# Substitutions in a minibinder against an HTH luxR-type domain-containing protein

The target is an HTH luxR-type domain-containing protein from unclassified Candidatus Gastranaerophilales.

Target sequence: MLGHEITNVKRENSKSILTGRELEYLSLASIGCENKMIGTILTVSKATVKKTFETVFVKLHARNRAHAVTIAFVHNILSEEIIRNITDKYSEKLQKYFYQD

Starting binder sequence: MSKEEFRKLLGKHSGKRLEKIYKDLFNDLAAKASPEARKALEEEYAEFLKEAKNKPSKTLEYYVKRMERLAKIFLEGEKKQ

Predicted structure:
């Protein structure tokens, strides 16, 4: 009995389902960064950002960005700690965008 | 600037964007929820609005905890149906 429940975990509730980089994309989205801003912060093109989110949506069975954020919180793929760590990592670039006119 | 100063400013300036994300999340979940879950989501949302009027600027942690609470309510409503 216990073995079946444990093996079922990897279908929906595994941290490894998203890469560390994919978590950065989703974390920045969760605080309201749009694709262009995410691209600037992570030093990738807007096209790369869009493609990365398409992969994330497939992995999470999400229909859109808000749904992906919801699924990630429900399954502990995202957390307060993860979002905080990522915003601290990119604090200089985030400051620049939040303080601009 | 110090990290403490940055976090206070981040909460102040990002709070408007986080609030919008929170409200969008609520609307999406409420639209998809069972009637019972929707009622619980609406009650949670009402509490958020009351606190928004009465408290100083919110932190990132505050908004993320509120988002997690919405998600839990929705998921529990799906399981009970």
């Amino acid at each position: 009995m216990l073995g079946h429940e444990i093996t079922n975990v990897k279908r929906e509730n595994s941290k490894s389902i998203l890469t560390g980089r994919e978590l950065e994309y989703l974390s920045l989205a969760s605080i309201g960064c749009e694709n262009k801003m995410i691209g600037t912060i992570l030093t990738v093109s807007k096209a790369t950002v869009k493609k990365t989110f398409e992969t994330v949506f497939v992995k999470l069975h999400a229909r859109n960005r808000a749904h992906a954020v919801t699924i990630a919180f429900v399954h502990n793929i995202l957390s307060e700690e993860i979002i905080r760590n990522i915003t601290d990592k990119y604090s200089e670039k985030l400051q620049k965008y939040f303080y601009q006119d | 600037m110090s990290k403490e100063e940055f976090r206070k400013l981040l909460g102040k300036h990002s709070g408007k964007r986080l609030e919008k994300i929170y409200k969008d999340l609520f609307n999406d979940l409420a639209a998809k929820a069972s009637p019972e879950a929707r009622k619980a989501l609406e009650e949670e949302y009402a509490e958020f609005l009351k606190e928004a009027k009465n408290k100083p600027s919110k932190t990132l942690e505050y908004y993320v905890k509120r988002m997690e609470r919405l998600a839990k309510i929705f998921l529990e409503g799906e399981k009970k149906q």

All structures and outcomes here are computed, so every statement about binding is a prediction from a modelled interface, not a measurement.

## Step 1: Glu61 to Asp

Changing Glu61 to Asp in the binder's third helix scores above the starting design, which has no reliable docked arrangement. Asp61 forms a salt bridge with target Arg84, although it also lies near the like-charged target Glu80. The shorter side chain may place its charge better between the two. This variant becomes the template, the design on which further substitutions are made.

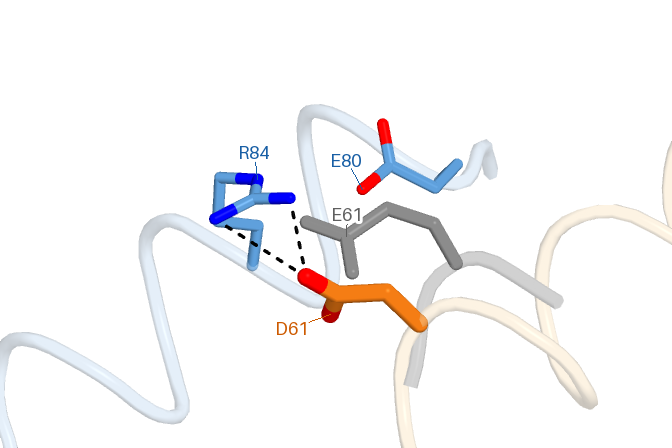
Glu61 to Asp beside target Glu80 and Arg84, with the old side chain gray, the new one orange and target residues blue. These views use one predicted model apiece and draw its polar contacts as dashes; only those that persist from model to model count as bonds in the text.

## Step 2: Val64 to Phe

Val64 to Phe, also in the third helix, scores below the template. Valine sits against target Phe73, Glu80 and Ile83, whereas the variant has no dependable placement. An aromatic ring may be too large for this space. Val64 stays.

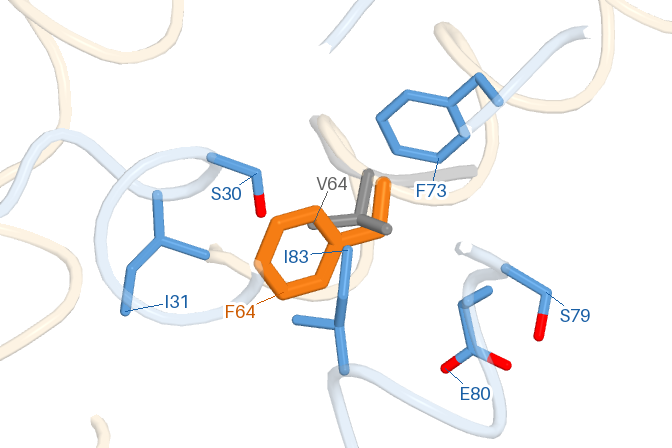
Val64 to Phe, overlaid on the template's pose, near target Phe73, Glu80 and Ile83.

## Step 3: Leu10 to Ile, His13 to Arg, Asp28 to Asn

These three first-helix substitutions together score far above the template. Ile10 keeps leucine's contact with target Phe98. His13 rests on that same residue, while Arg13 hydrogen-bonds to its backbone and forms a salt bridge with target Asp101. Asp28 touches target Leu2, but Asn28 instead hydrogen-bonds to the backbone of target Ala66 and to Thr70, against which it also packs. Unlike a carboxylate, its amide can donate hydrogen bonds.

Binder Lys3 also gains contact with target Asp88, and binder Phe6 shifts from target Ser91 to Phe98. The new polar bonds plausibly help, but no single substitution can be credited. All three enter the template.

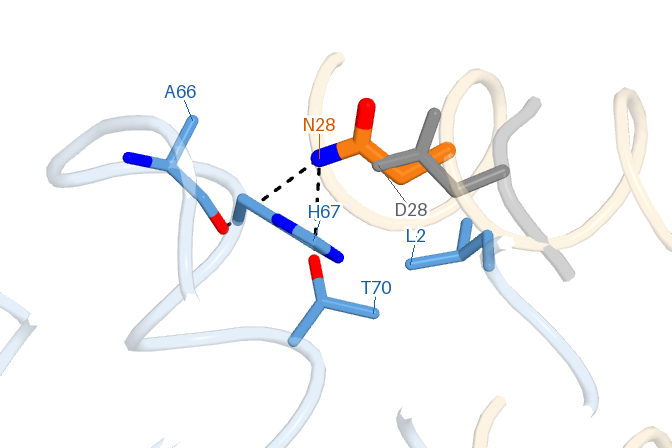
Asp28 to Asn with target Leu2, Ala66, His67 and Thr70.

## Step 4: Leu18 to Trp, Asn28 to Leu, Glu68 to Arg

This combination falls far below the template and is dropped. In the template, Leu18 lies against target Ile31, and third-helix Glu68 meets target Phe73 and Ser79 and hydrogen-bonds to the backbone of Glu80. The variant does not dock convincingly. Added bulk at 18, the loss of Asn28's hydrogen-bonding amide and charge reversal at 68 could each contribute.

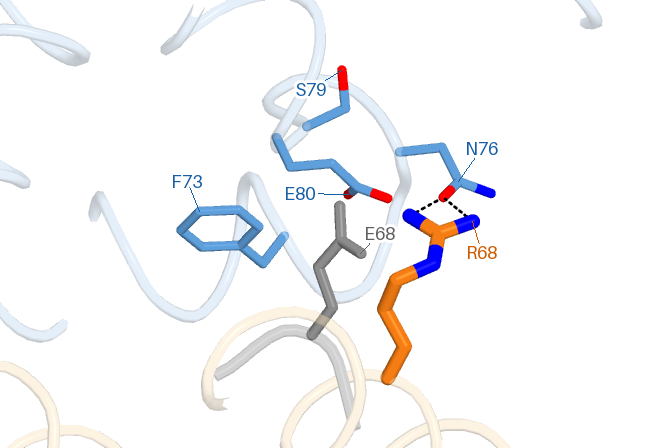
Glu68 to Arg near target Phe73, Ser79 and Glu80.

## Step 5: Ile21 to Tyr, Met67 to Tyr, Glu68 to Tyr

The triple tyrosine variant scores far below the template. First-helix Ile21 normally contacts target Ile31, while Met67 and Glu68 both lean on target Phe73. No reliable complex emerges, possibly because three large rings keep the helices from seating. None is retained.

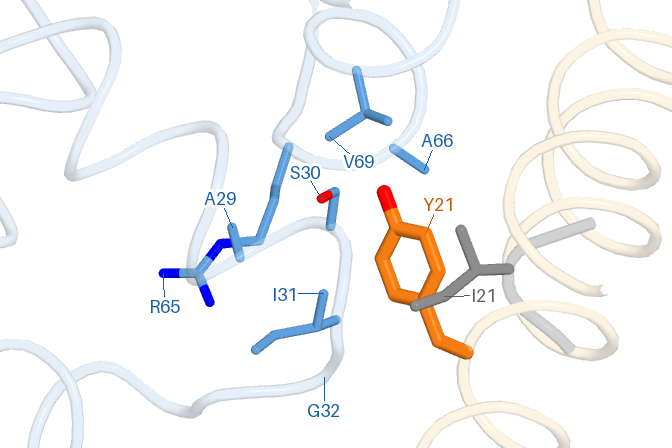
Ile21 to Tyr near target Ser30, Ile31, Ala66 and Val69.

## Step 6: Arg7 to Gln, Leu29 to Tyr, Glu68 to Asp

Together these substitutions score far below the template, which stands. First-helix Arg7 forms a salt bridge with target Asp88 and lies along the like-charged Arg84, and binder Leu29 covers target Thr70. The variant removes a charge, enlarges a packing residue and shortens Glu68. Its position on the target is uncertain, so the effects cannot be separated.

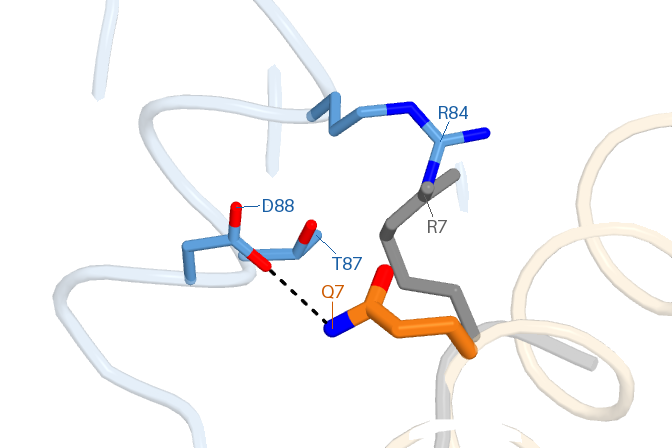
Arg7 to Gln with target Arg84, Thr87 and Asp88.

## Step 7: Met67 to Ile

On its own, Met67 to Ile scores far below the template. Methionine packs against target Phe73, and with isoleucine the complex is no longer well defined. Both are hydrophobic, so shape probably matters: a flexible, unbranched chain may fit against the ring where a shorter, branched one cannot. Met67 is kept.

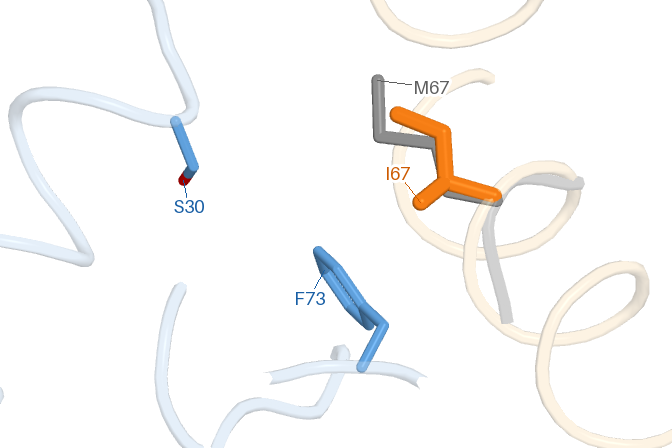
Met67 to Ile beside target Ser30 and Phe73.

## Step 8: Val64 to Phe

Repeated on the current template, Val64 to Phe scores far below it. Valine here contacts target Glu80 and Ile83, and the variant again lacks a credible placement. The first-helix substitutions do not appear to make room for the ring, and it is discarded.

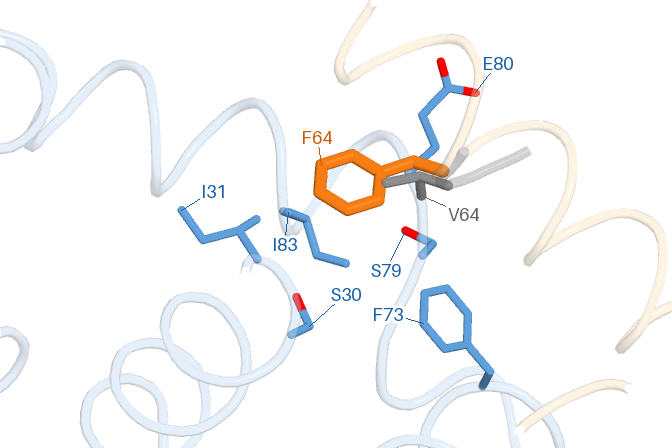
Val64 to Phe among target Ile31, Phe73, Glu80 and Ile83.

## Step 9: Ile21 to Val

Trimming Ile21 to Val lifts the score above the template's. The side chain's contact moves from target Ile31 to Ser30. Binder Met1 gains contact with target Gln95, binder Phe6 trades target Phe98 for Ser91, and binder Arg17 loses a hydrogen bond to the backbone of target Gly32. Removing one methyl group may let the first helix settle better, though these mixed changes give no clear cause. Val21 is carried forward.

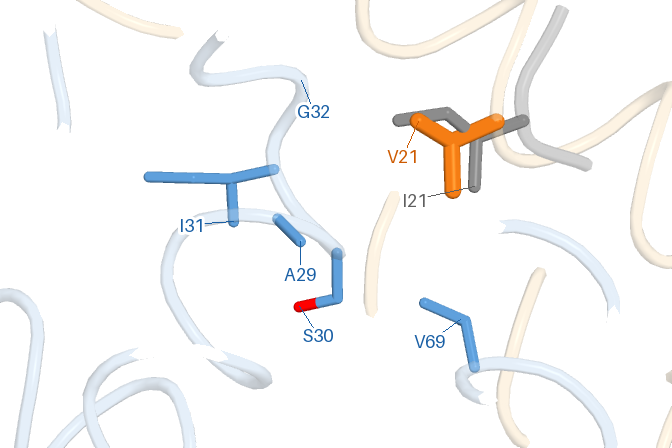
Ile21 to Val with target Ala29, Ser30, Ile31, Gly32 and Val69.

## Step 10: Val64 to Phe

With Val21 in place, Val64 to Phe scores far below the template. This time the binder docks, and the ring adds target Ser30, Ile31 and Phe73 to valine's contacts with Glu80 and Ile83. Binder Arg13 also gains packing against target Phe98.

However, binder Asn28 loses its hydrogen bond to the backbone of target Ala66, and binder Leu60 leaves target Thr87. The ring seems to act as a wedge, gaining local contacts while disturbing others. Valine remains.

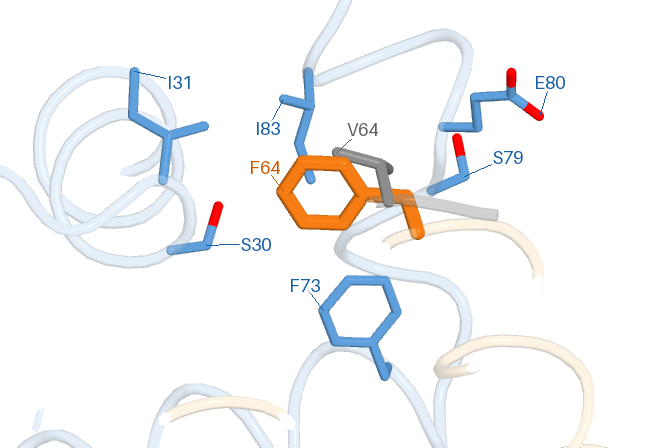
Val64 to Phe surrounded by target Ser30, Ile31, Phe73, Glu80 and Ile83.

## Step 11: Arg7 to Ile, Asp61 to Tyr, Phe74 to Asn

This set lands far below the template and is not kept. It removes Arg7's salt-bridging charge, puts a ring at Asp61 near target Glu80, and replaces third-helix Phe74, which only grazes target Val74. No trustworthy complex results. Asn74 might also weaken the binder's own packing, but the cause is unresolved.

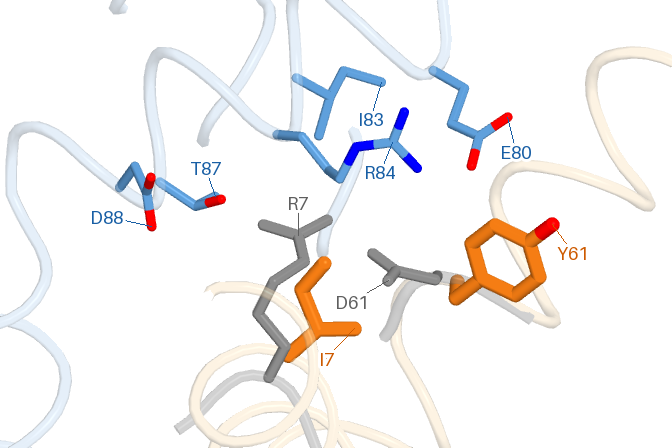
Asp61 to Tyr and Arg7 to Ile near target Glu80, Arg84 and Asp88.

## Step 12: Lys3 to Glu

Lys3 to Glu, early in the first helix, scores far below the template. Lysine lies against target Asp88, so glutamate brings two negative charges together. Repulsion is the likely cost, and new contacts from binder Ile10 to target Leu94 and binder Arg13 to target Phe98 do not offset it. Lys3 stays.

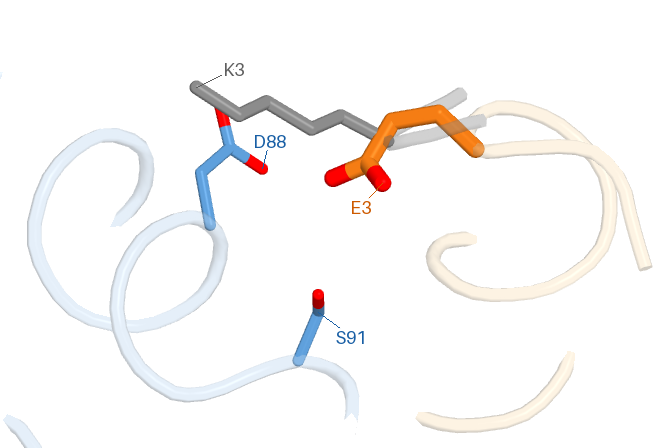
Lys3 to Glu beside target Asp88 and Ser91.

## Step 13: Glu68 to Asp

Alone, Glu68 to Asp scores about level with the template. Aspartate still touches target Phe73 but loses the contacts with Ser79 and Glu80, including the backbone hydrogen bond. It also moves clear of Glu80's negative charge, and binder Phe6 regains target Phe98. These gains and losses may cancel. The template keeps Glu68.

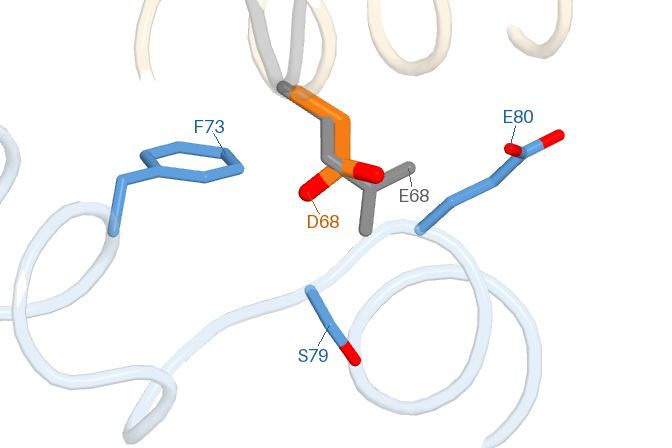
Glu68 to Asp with target Phe73, Ser79 and Glu80.

## Step 14: Leu18 to Tyr, Leu25 to Met, Ala71 to Tyr

The variant with these three substitutions scores far below the template. All replace packing residues: Leu18 on target Ile31, first-helix Leu25 on target Thr70 and Phe73, and third-helix Ala71 on target Phe73 and Val74. Docking becomes unreliable and the set is dropped. Crowding is plausible, particularly where tyrosine replaces a methyl group, but no substitution is isolated.

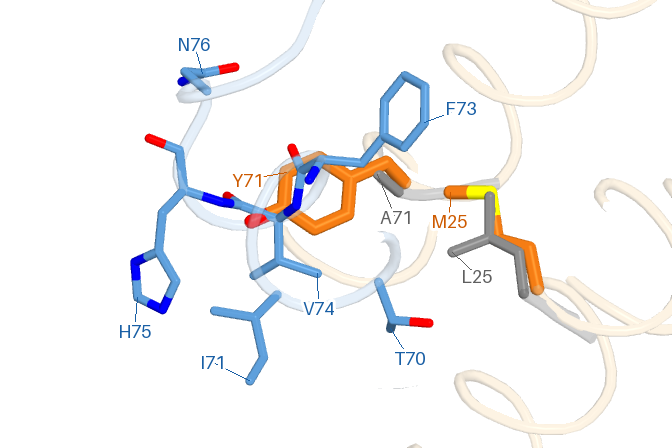
Ala71 to Tyr and Leu25 to Met, overlaid on the template's pose, near target Thr70, Phe73 and Val74.

## Step 15: Met1 to Phe, Leu9 to Met, Glu68 to Tyr

Combined, these score far below the template, which is unchanged. Met1, at the binder's tip, contacts target Gln95 and Tyr99, and first-helix Leu9 also meets Tyr99. The variant finds no settled position. Tyr68 appears in step 5 too, which suggests that a ring fits poorly there, but other substitutions accompany it both times.

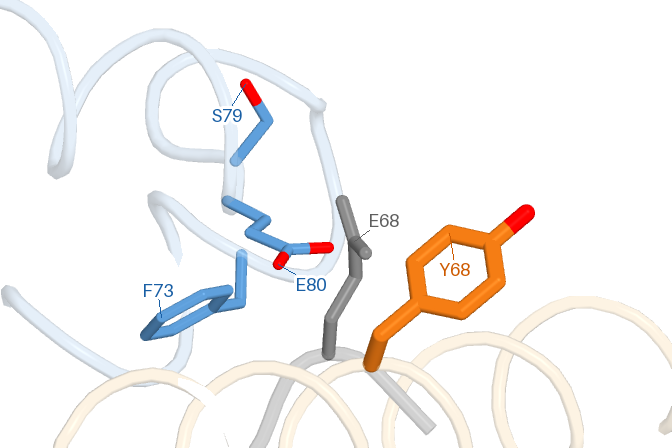
Glu68 to Tyr, overlaid on the template's pose, beside target Phe73, Ser79 and Glu80.

## Step 16: Met1 to Val, Arg7 to Trp, Lys65 to Asn

This trio also scores far below the template and is set aside. It shortens Met1, places a large ring where Arg7 meets target Arg84 and Asp88, and replaces third-helix Lys65, which only brushes target Glu80. With no dependable model of the complex, contacts cannot show which matters most.

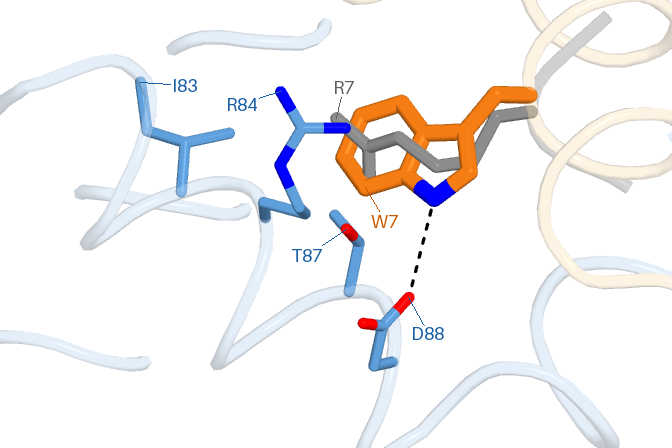
Arg7 to Trp with target Ile83, Arg84, Thr87 and Asp88.

## Step 17: Arg7 to Leu

Arg7 to Leu leaves the score about even with the template's. Leucine makes no lasting target contact, but binder Lys3 takes over the salt bridge with target Asp88 and the position alongside Arg84. One positive residue may therefore suffice here, so losing Arg7's charge is unlikely by itself to explain steps 6, 11 and 16. Arg7 is retained.

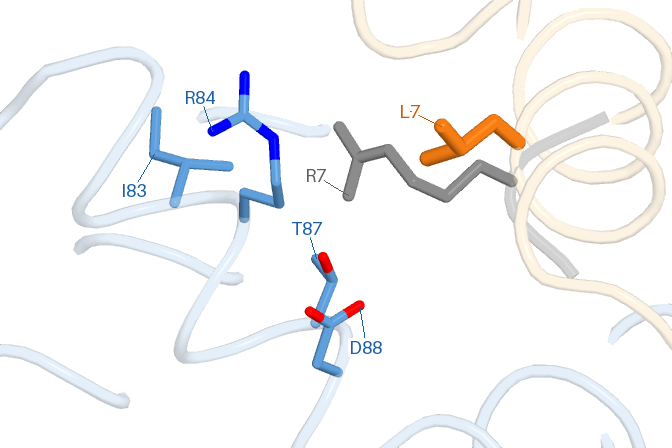
Arg7 to Leu near target Arg84, Thr87 and Asp88.

## Step 18: Glu4 to Asp, Leu25 to Ser, Met67 to Phe

These substitutions jointly score far below the template, and none is adopted. Glu4 has no regular target contact, whereas Leu25 and Met67 both pack against target Phe73. Serine removes hydrophobic surface and phenylalanine adds rigid bulk, and either could account for the loss of a defined complex.

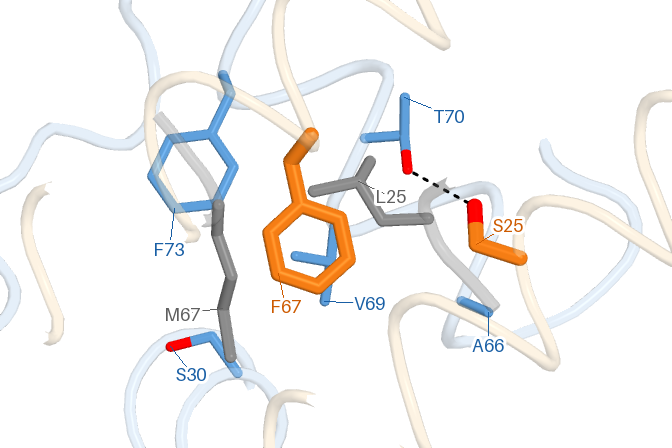
Leu25 to Ser and Met67 to Phe near target Ser30, Thr70 and Phe73.

## Step 19: Asp61 to Asn

Asp61 to Asn scores far below the template. In this template Asp61 lies near the like-charged target Glu80 and no longer shows its salt bridge with Arg84, while asparagine makes only glancing contact with Glu80. Removing a repulsion should help, so the contacts do not explain the drop. A longer-range attraction to target Arg84 is one possibility. Asp61 stays.

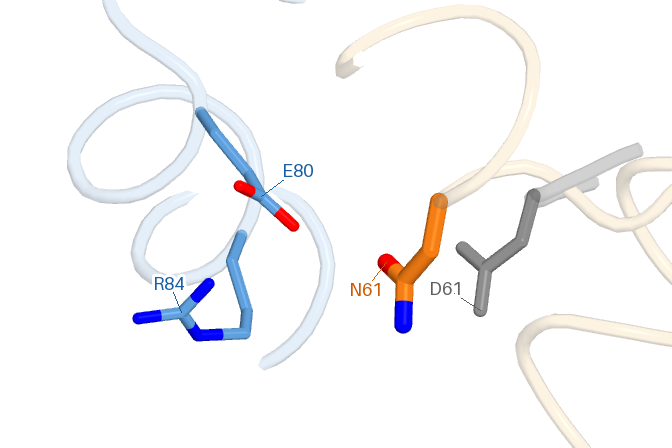
Asp61 to Asn with target Glu80 and Arg84.

## The resulting design

The best design is the template from step 9, which carries Leu10 to Ile, His13 to Arg, Ile21 to Val, Asp28 to Asn and Glu61 to Asp. It scores far above the start and has a confidently predicted interface, although Arg13's polar bonds from step 3 are no longer among its steady contacts.

Final binder sequence: MSKEEFRKLIGKRSGKRLEKVYKDLFNNLAAKASPEARKALEEEYAEFLKEAKNKPSKTLDYYVKRMERLAKIFLEGEKKQ

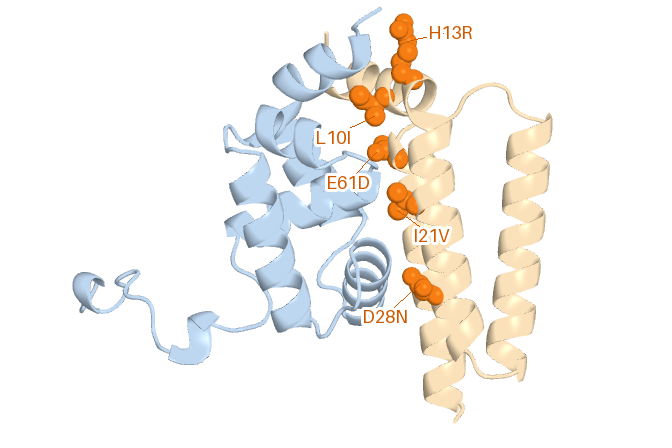
The whole final complex, with the target pale blue, the binder pale orange and side chains that differ from the start as orange spheres.

## What the predictions favor against this target

The predictions favor small to medium hydrophobic side chains across the centre of the interface. Binder Leu25, Leu29, Met67, Ala71 and Leu75 cover target Thr70, Phe73 and Val74, while binder Leu18, Val21 and Leu60 meet target Ser30 and Ile31. Single substitutions support valine over isoleucine at 21, methionine over isoleucine at 67, and valine over phenylalanine at 64, facing target Ile83. At one end, binder Met1, Phe6, Leu9 and Ile10 pack against the target's stretch from Ser91 to Tyr99.

Among polar residues, the models favor a positive charge near target Asp88, with lysine at binder position 3, while Arg7 is replaceable by leucine. Position 61 does better with aspartate than with glutamate or asparagine, and 68 accepts either acid. Asn28 supplies hydrogen bonds to target Ala66 and Thr70, though its benefit is seen only in combination.

The clearest things to avoid are an acid at binder position 3, a ring at 64, isoleucine at 67 and asparagine at 61. Every variant that adds an aromatic residue scores below its template, although only Phe64 is tested alone. Overall, the predictions favor close fit over a larger number of contacts.